The target is a bacterial protein of the thioredoxin family. Its binding site is formed by several loops and the helices beside them.

Target sequence: MGLFEKKQENKAEVKAGNVLTIKVLGSGCKNCRMLLQNTRDAVSVMNLPAEIEYITDMQEIAKYGVMSMPALVVGEQVVSMGKVLKASEIQKLLNK

Starting design, a 72-residue minibinder: GVIRRIYAVLERLRGIYRRVDSRRARMYRGLVADLIPEFTEYVKEDDYRMIRRVLGQLRGILRELEEIERNQ

Backbone model:
């Protein structure tokens, strides 16, 4: 009955996380694409091991609890919404 | 046309906002509010590809709000 092949969720790997997950939430508009590029630039300048996703599905966006686009998510936390952060501002956010 | 369909969806959304009040509904309302000025700019630019994209996004939101309404 029980398949004991257990899903050891990769908790240890996630907690040790060497790769930061960053999501840009946007409608596909110019401002949203600008935030995406600024995020890529910041990560590149910092030489940061990060995964950047661009999410344009409105149902997916809504589950982050945002009411304004574009938005920036670092890890699981919304760190900005409703504005286009410059690469330098994003660098400051990512240095915490 | 696609513009008329957008206005029809927006009208249906306004109706649902009166009947549904939840955190998810308020979030969708905010996202729609952001899409409206984008749509206006795309119309000025005759950018029908982006106008159709906005229609798809609004229809997705409408389906979600209709589901929320059915479940309350």
């Amino acid at each position: 009955m029980g398949l004991f092949e257990k899903k050891q969720e990769n908790k240890a790997e996630v907690k040790a996380g060497n790769v930061l997950t960053i999501k840009v939430l946007g409608s596909g508009c110019k401002n949203c694409r600008m935030l995406l590029q600024n995020t890529r630039d910041a990560v590149s300048v910092m030489n940061l091991p990060a995964e950047i996703e661009y999410i344009t599905d409105m149902q997916e966006i809504a589950k982050y609890g945002v009411m304004s686009m574009p938005a920036l998510v670092v890890g699981e936390q919304v760190v900005s919404m409703g504005k286009v952060l410059k690469a330098s501002e994003i660098q400051k956010l990512l240095n915490k | 046309g696609v513009i008329r369909r957008i206005y029809a969806v927006l009208e249906r959304l306004r109706g649902i906002y009166r009947r549904v009040d939840s955190r998810r509904a308020r979030m969708y309302r905010g996202l729609v509010a952001d899409l409206i000025p984008e749509f206006t700019e795309y119309v000025k630019e005759d950018d029908y590809r982006m106008i159709r994209r906005v229609l798809g996004q609004l229809r997705g939101i409408l389906r979600e709000l209709e589901e929320i309404e059915r479940n309350q």

The structures described here were modeled, so every effect on binding is a prediction rather than a measurement.

At the start, the binder's second helix laid Met27, Tyr28, Leu31 and Leu35 across a largely nonpolar target surface that included Ala62, Met67 and Met69. Binder Asp34 and Glu38 added hydrogen bonds, while the third helix met target Ser27, Thr56, Met58 and Gln59. Each candidate was made from the working design, the best one found up to that point.

## Candidate 1: R53K

In summary, R53K was predicted to be a neutral change. Binder Arg53, on the third helix, had hydrogen-bonded to target Thr56 and the backbone of Ser27, whereas the shorter lysine only grazed them. A new hydrogen bond from binder Glu64 to target Gln59 may have compensated. Arginine stayed.

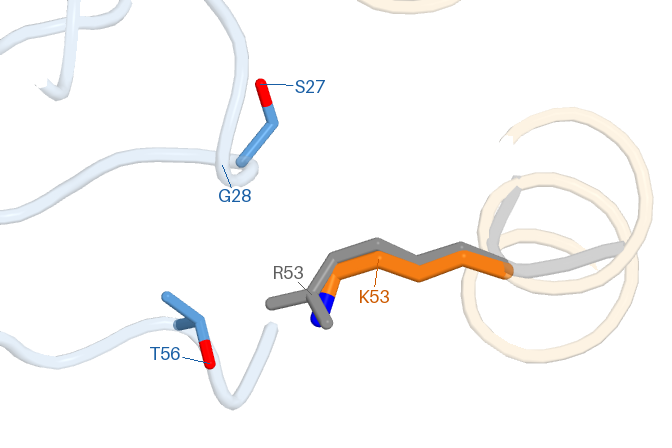
R53K is shown with the old side chain in gray, the new one in orange, and target Ser27, Gly28 and Thr56 in blue. Here and below, any dashes link polar atoms that lie close in one sampled model; the text follows the consensus of the predictions, so the two can differ.

## Candidate 2: G60T

G60T was a predicted gain for binding and entered the working design. Binder Gly60 had made a backbone hydrogen bond to target Gln59. Threonine only brushed target Asp57, Met58 and Gln59, while binder Glu64 picked up a bond to that glutamine. Replacing a flexible glycine may also have steadied the third helix.

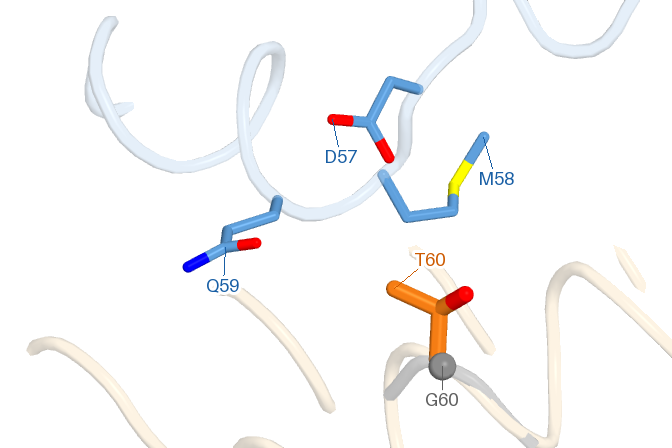
G60T is shown beside target Asp57, Met58 and Gln59.

## Candidate 3: Q57F

The computed effect of Q57F on binding was severely detrimental. Binder Gln57 had hydrogen-bonded to the backbone of target Ser27 and rested against Ser27 and Met58. With phenylalanine, the binder could not be placed reliably, perhaps because the bulky ring did not fit. The change was dropped.

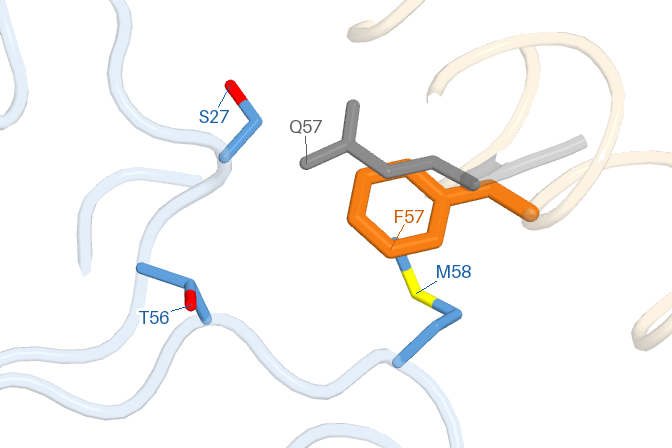
Q57F is shown with target Ser27, Thr56 and Met58.

## Candidate 4: Q57H

Once Q57H was adopted, the working design was predicted to bind more tightly. Histidine preserved glutamine's hydrogen bond and packing and also reached target Thr56, although binder Arg53 lost its bond to target Ser27. A compact, polar ring apparently suited this spot beside exposed target backbone.

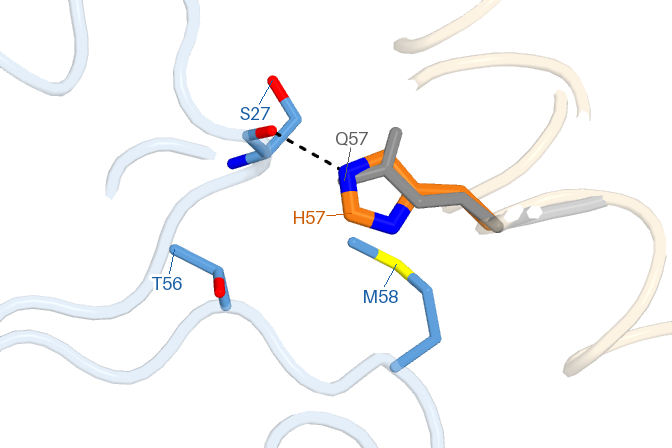
Q57H is shown with target Ser27, Thr56 and Met58.

## Candidate 5: D34N and R53L

Taken together, D34N and R53L amounted to a neutral change in predicted binding, and the pair was set aside. Like aspartate, binder Asn34 hydrogen-bonded to the backbone of target Met69, and it also lay against Ser68 and Met69. Binder Leu53 settled on target Gly28, which arginine had only skimmed.

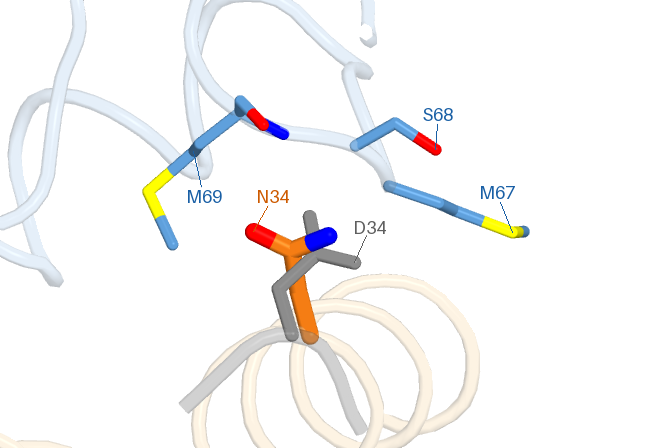
D34N is shown beside target Met67, Ser68 and Met69.

## Candidate 6: Y42M

Y42M was a large predicted loss for binding and was rejected. Tyr42, on the binder's second helix, had made only glancing contact with target Cys29 and Lys30, yet methionine left no dependable binding arrangement. Those contacts do not explain the loss; the ring may have supported the binder's own fold.

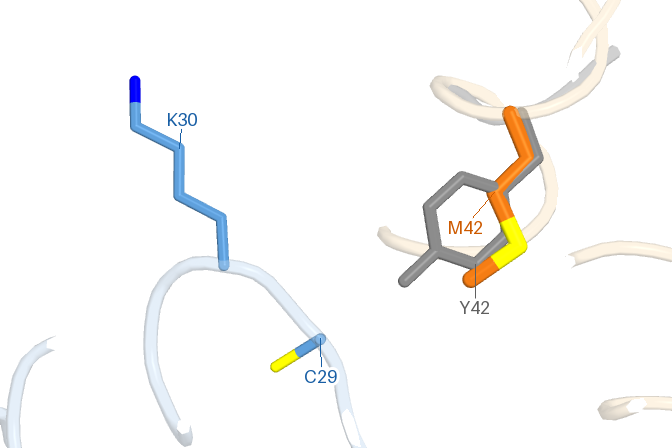
The Y42M variant is laid onto the earlier design's pose, beside target Cys29 and Lys30.

## Candidate 7: R24I

The modeled effect of R24I on binding was neutral. Binder Arg24 sat at the fringe of the interface, just reaching target Gln59, Ala62 and Lys63. Isoleucine made firmer nonpolar contact with Ala62, but without evident benefit, and was not retained.

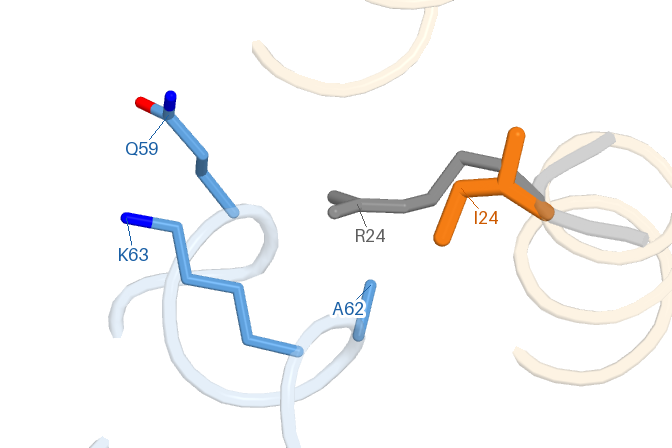
R24I is shown near target Gln59, Ala62 and Lys63.

## Candidate 8: R24Q and Y28R

With R24Q and Y28R in place, the binder was expected to bind more loosely, so neither was kept. Binder Gln24 made no lasting contact, while Arg28 leaned on target Ala62 as tyrosine had. Among other shifts, binder Leu31 lost target Met58, and binder Glu64 lost its hydrogen bond to target Gln59. Either change could have been responsible.

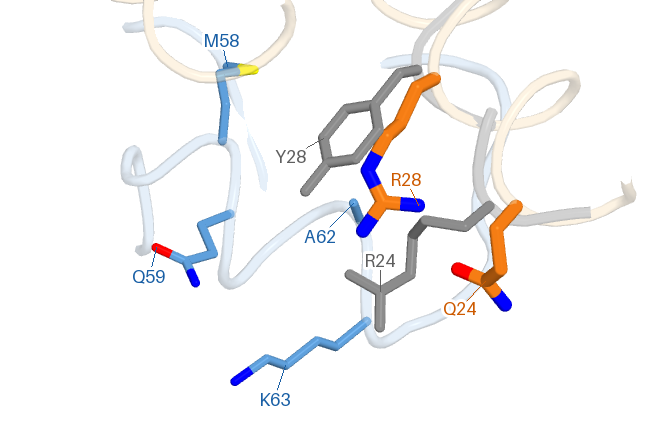
Y28R and R24Q are shown with target Met58, Gln59, Ala62 and Lys63.

## Candidate 9: H57Y

The prediction for H57Y was a major setback, and histidine remained. Tyrosine still hydrogen-bonded to the backbone of target Ser27 and added a bond to Thr56. However, binder Leu31, Leu35 and Glu64 lost their packing against target Ile61, Met69 and Gln59, respectively, as other contacts formed. The larger ring may have pushed the helices into a poorer fit.

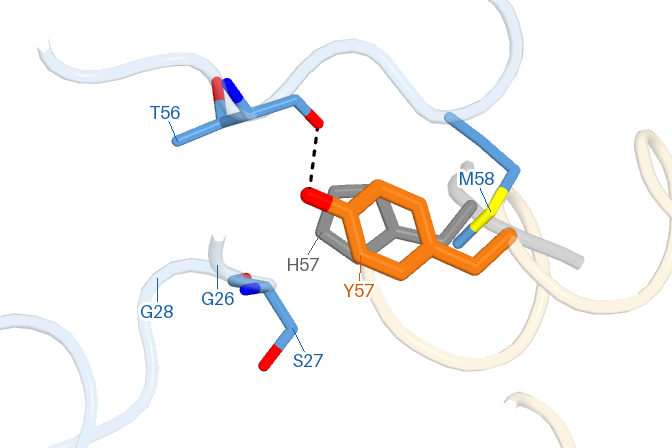
H57Y is shown among target Gly26, Ser27, Gly28, Thr56 and Met58.

## Candidate 10: L35W

L35W was a heavy loss for computed binding and was discarded. Binder Leu35 had nestled against target Met69. Tryptophan found no stable partner, and the binder took up a different position, suggesting that the original interface had no room for so large a side chain.

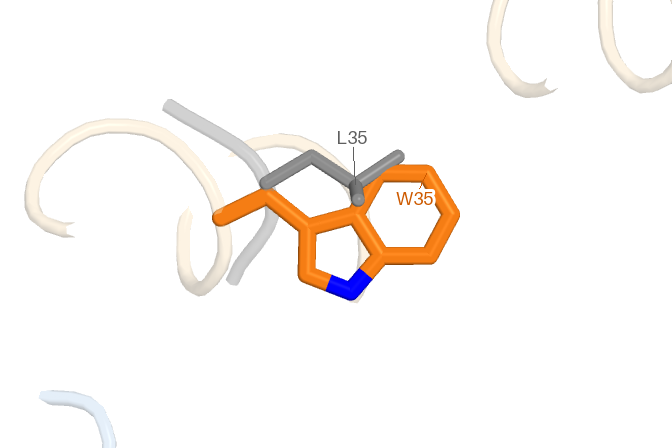
L35W is shown with the old binder laid onto the new pose, and no target residue is near enough to be drawn.

## Candidate 11: R24L and D34M

The predicted effect of R24L and D34M was favorable, and both joined the working design. Binder Leu24 only grazed target Ala62. Binder Met34 exchanged aspartate's hydrogen bond for packing along target Met67, Ser68 and Met69, a loop plausibly suited to an uncharged neighbor. Binder Arg53 regained its bond to target Ser27, while binder Met27, Leu31 and Leu35 lost some contact with the target's methionines. Neither change could be credited alone.

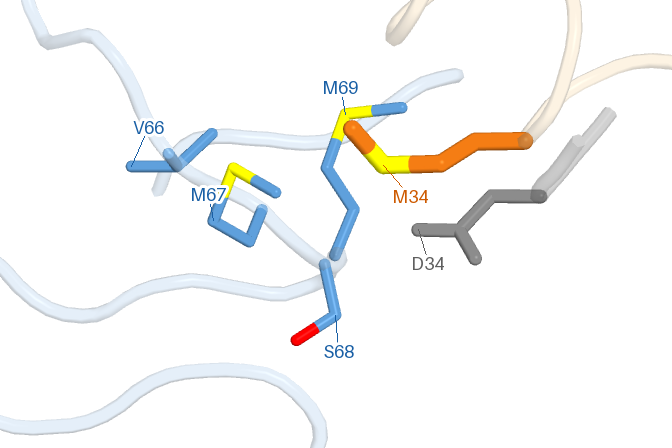
D34M is shown beside target Val66, Met67, Ser68 and Met69.

## Candidate 12: M27I, M34N, T40E and I51L

Once M27I, M34N, T40E and I51L were adopted, the working design was predicted to hold the target more tightly. Binder Ile27 kept methionine's contact with target Gly65 and added Ala62 and Met67. Binder Asn34 restored the hydrogen bond to the target's Met69 backbone, and binder Leu31 and Leu35 recovered target Met67 and Met69, respectively. Binder positions 40 and 51 had no persistent target contact before or after. Closer packing along the loop may explain the shared gain.

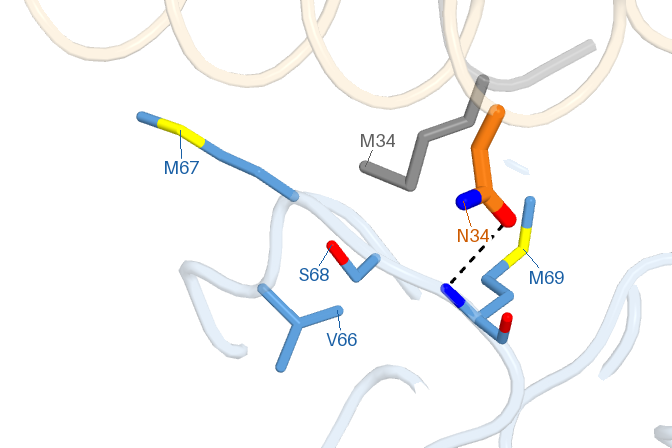
M34N is shown beside target Val66, Met67, Ser68 and Met69.

## Candidate 13: R26I, Y28M, L31F and M50Y

In sum, R26I, Y28M, L31F and M50Y were a severe predicted setback, and all were dropped. No trustworthy complex emerged. Binder Arg26 and Met50 had been peripheral, but Tyr28 had covered target Ala62, and binder Leu31 had fitted among target Ile61, Ala62, Met67 and Met69. Crowding by phenylalanine was one possible cause, though it was not tested alone.

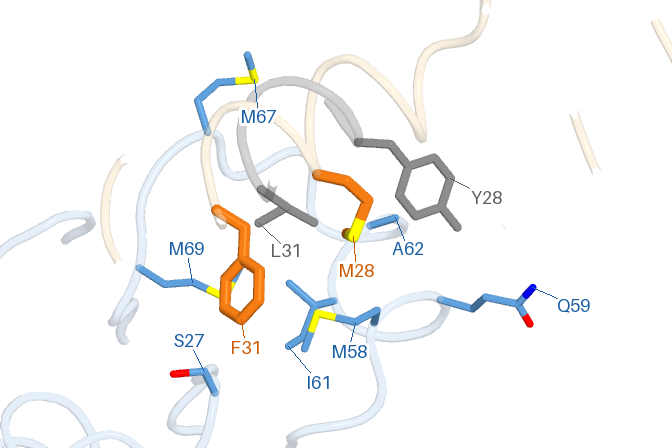
L31F and Y28M are shown with target residues including Ile61, Ala62, Met67 and Met69.

## Candidate 14: E64K

E64K was binding-neutral in the model, and glutamate stayed. Both side chains reached from the binder's third helix to lie against target Gln59. That partner is uncharged, which may explain why reversing the charge mattered little.

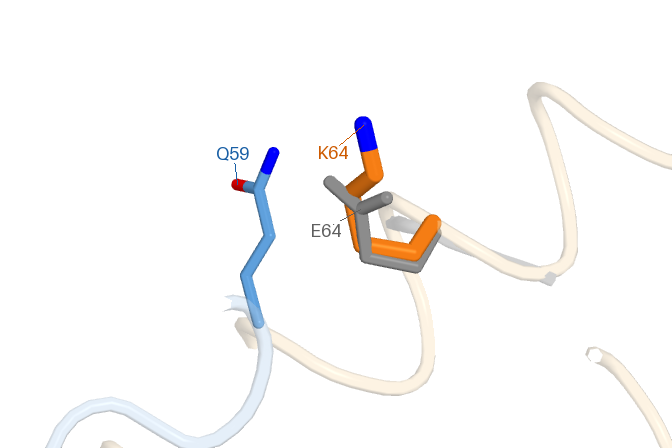
E64K is shown next to target Gln59.

## Candidate 15: H57L and T60Y

The computed effect of H57L and T60Y was strongly detrimental, and neither was carried forward. Binder Leu57 still contacted target Ser27 and Met58 but could not supply histidine's hydrogen bond. Binder Tyr60 pressed against target Met58 and Gln59, which threonine had only brushed. The lost bond, the added bulk or both may have been costly.

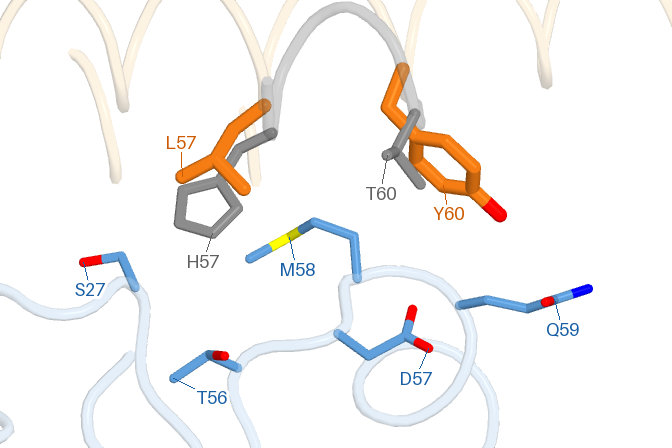
H57L and T60Y are shown with target Ser27, Thr56, Asp57, Met58 and Gln59.

## Candidate 16: E38A and R63Y

With E38A and R63Y, the binder was predicted to bind far more loosely, and the pair was rejected. Binder Glu38 had hydrogen-bonded to target Ser27 and rested on Cys29; alanine lost the bond and scarcely reached the cysteine. Binder position 63 made no regular contact either way, so E38A was the likelier cause, though unproven.

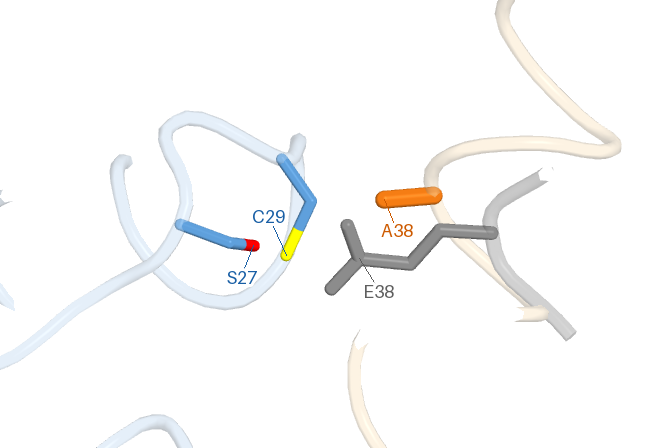
E38A is shown beside target Ser27 and Cys29.

## Candidate 17: Y28K

The forecast for Y28K was a large setback for binding, and tyrosine was retained. Binder Lys28 met target Ala62 just as tyrosine had, so the contacts offered no explanation. Together with the earlier candidate containing Y28R, the result suggested that a flexible, positive side chain was a poor substitute for the aromatic ring.

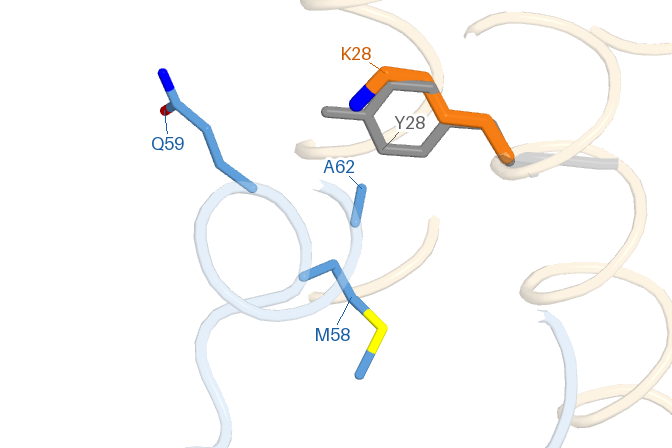
Y28K is shown with target Met58, Gln59 and Ala62.

## The final design and what the target favors

Candidate 12 was the best overall, with a confidently modeled interface and far better predicted binding than the starting design. Relative to that start, it carried R24L, M27I, D34N, T40E, I51L, Q57H and G60T.

Final sequence: GVIRRIYAVLERLRGIYRRVDSRLARIYRGLVANLIPEFEEYVKEDDYRMLRRVLGHLRTILRELEEIERNQ

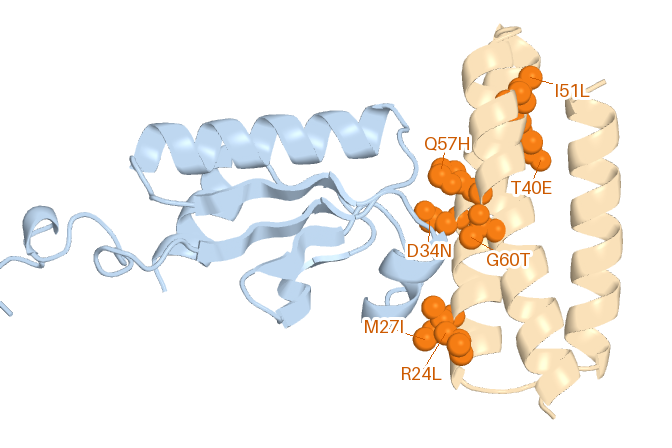
The whole final complex is shown with the target in pale blue, the binder in pale orange, and side chains that differ from the start as orange spheres.

The predictions favored a nonpolar face on the binder's second helix, with Ile27, Tyr28, Leu31 and Leu35 covering the target around Ala62, Met67 and Met69. Beside it, uncharged methionine or asparagine at binder position 34 featured in gains, though only alongside other changes. Around target Ser27, the favored design offered hydrogen bonds from binder Glu38, Arg53 and a compact His57. Binder Ile61 covered target Met58, and threonine was preferred to glycine at binder position 60. Binder positions 24, 53 and 64 tolerated substitution.

The predictions argued against phenylalanine or tyrosine at binder position 57, tryptophan at 35, lysine at 28 and methionine at 42. Less certainly, because those changes came in groups, they also disfavored enlarging binder Leu31 or Thr60 and removing the hydrogen-bonding side chains at 38 and 57.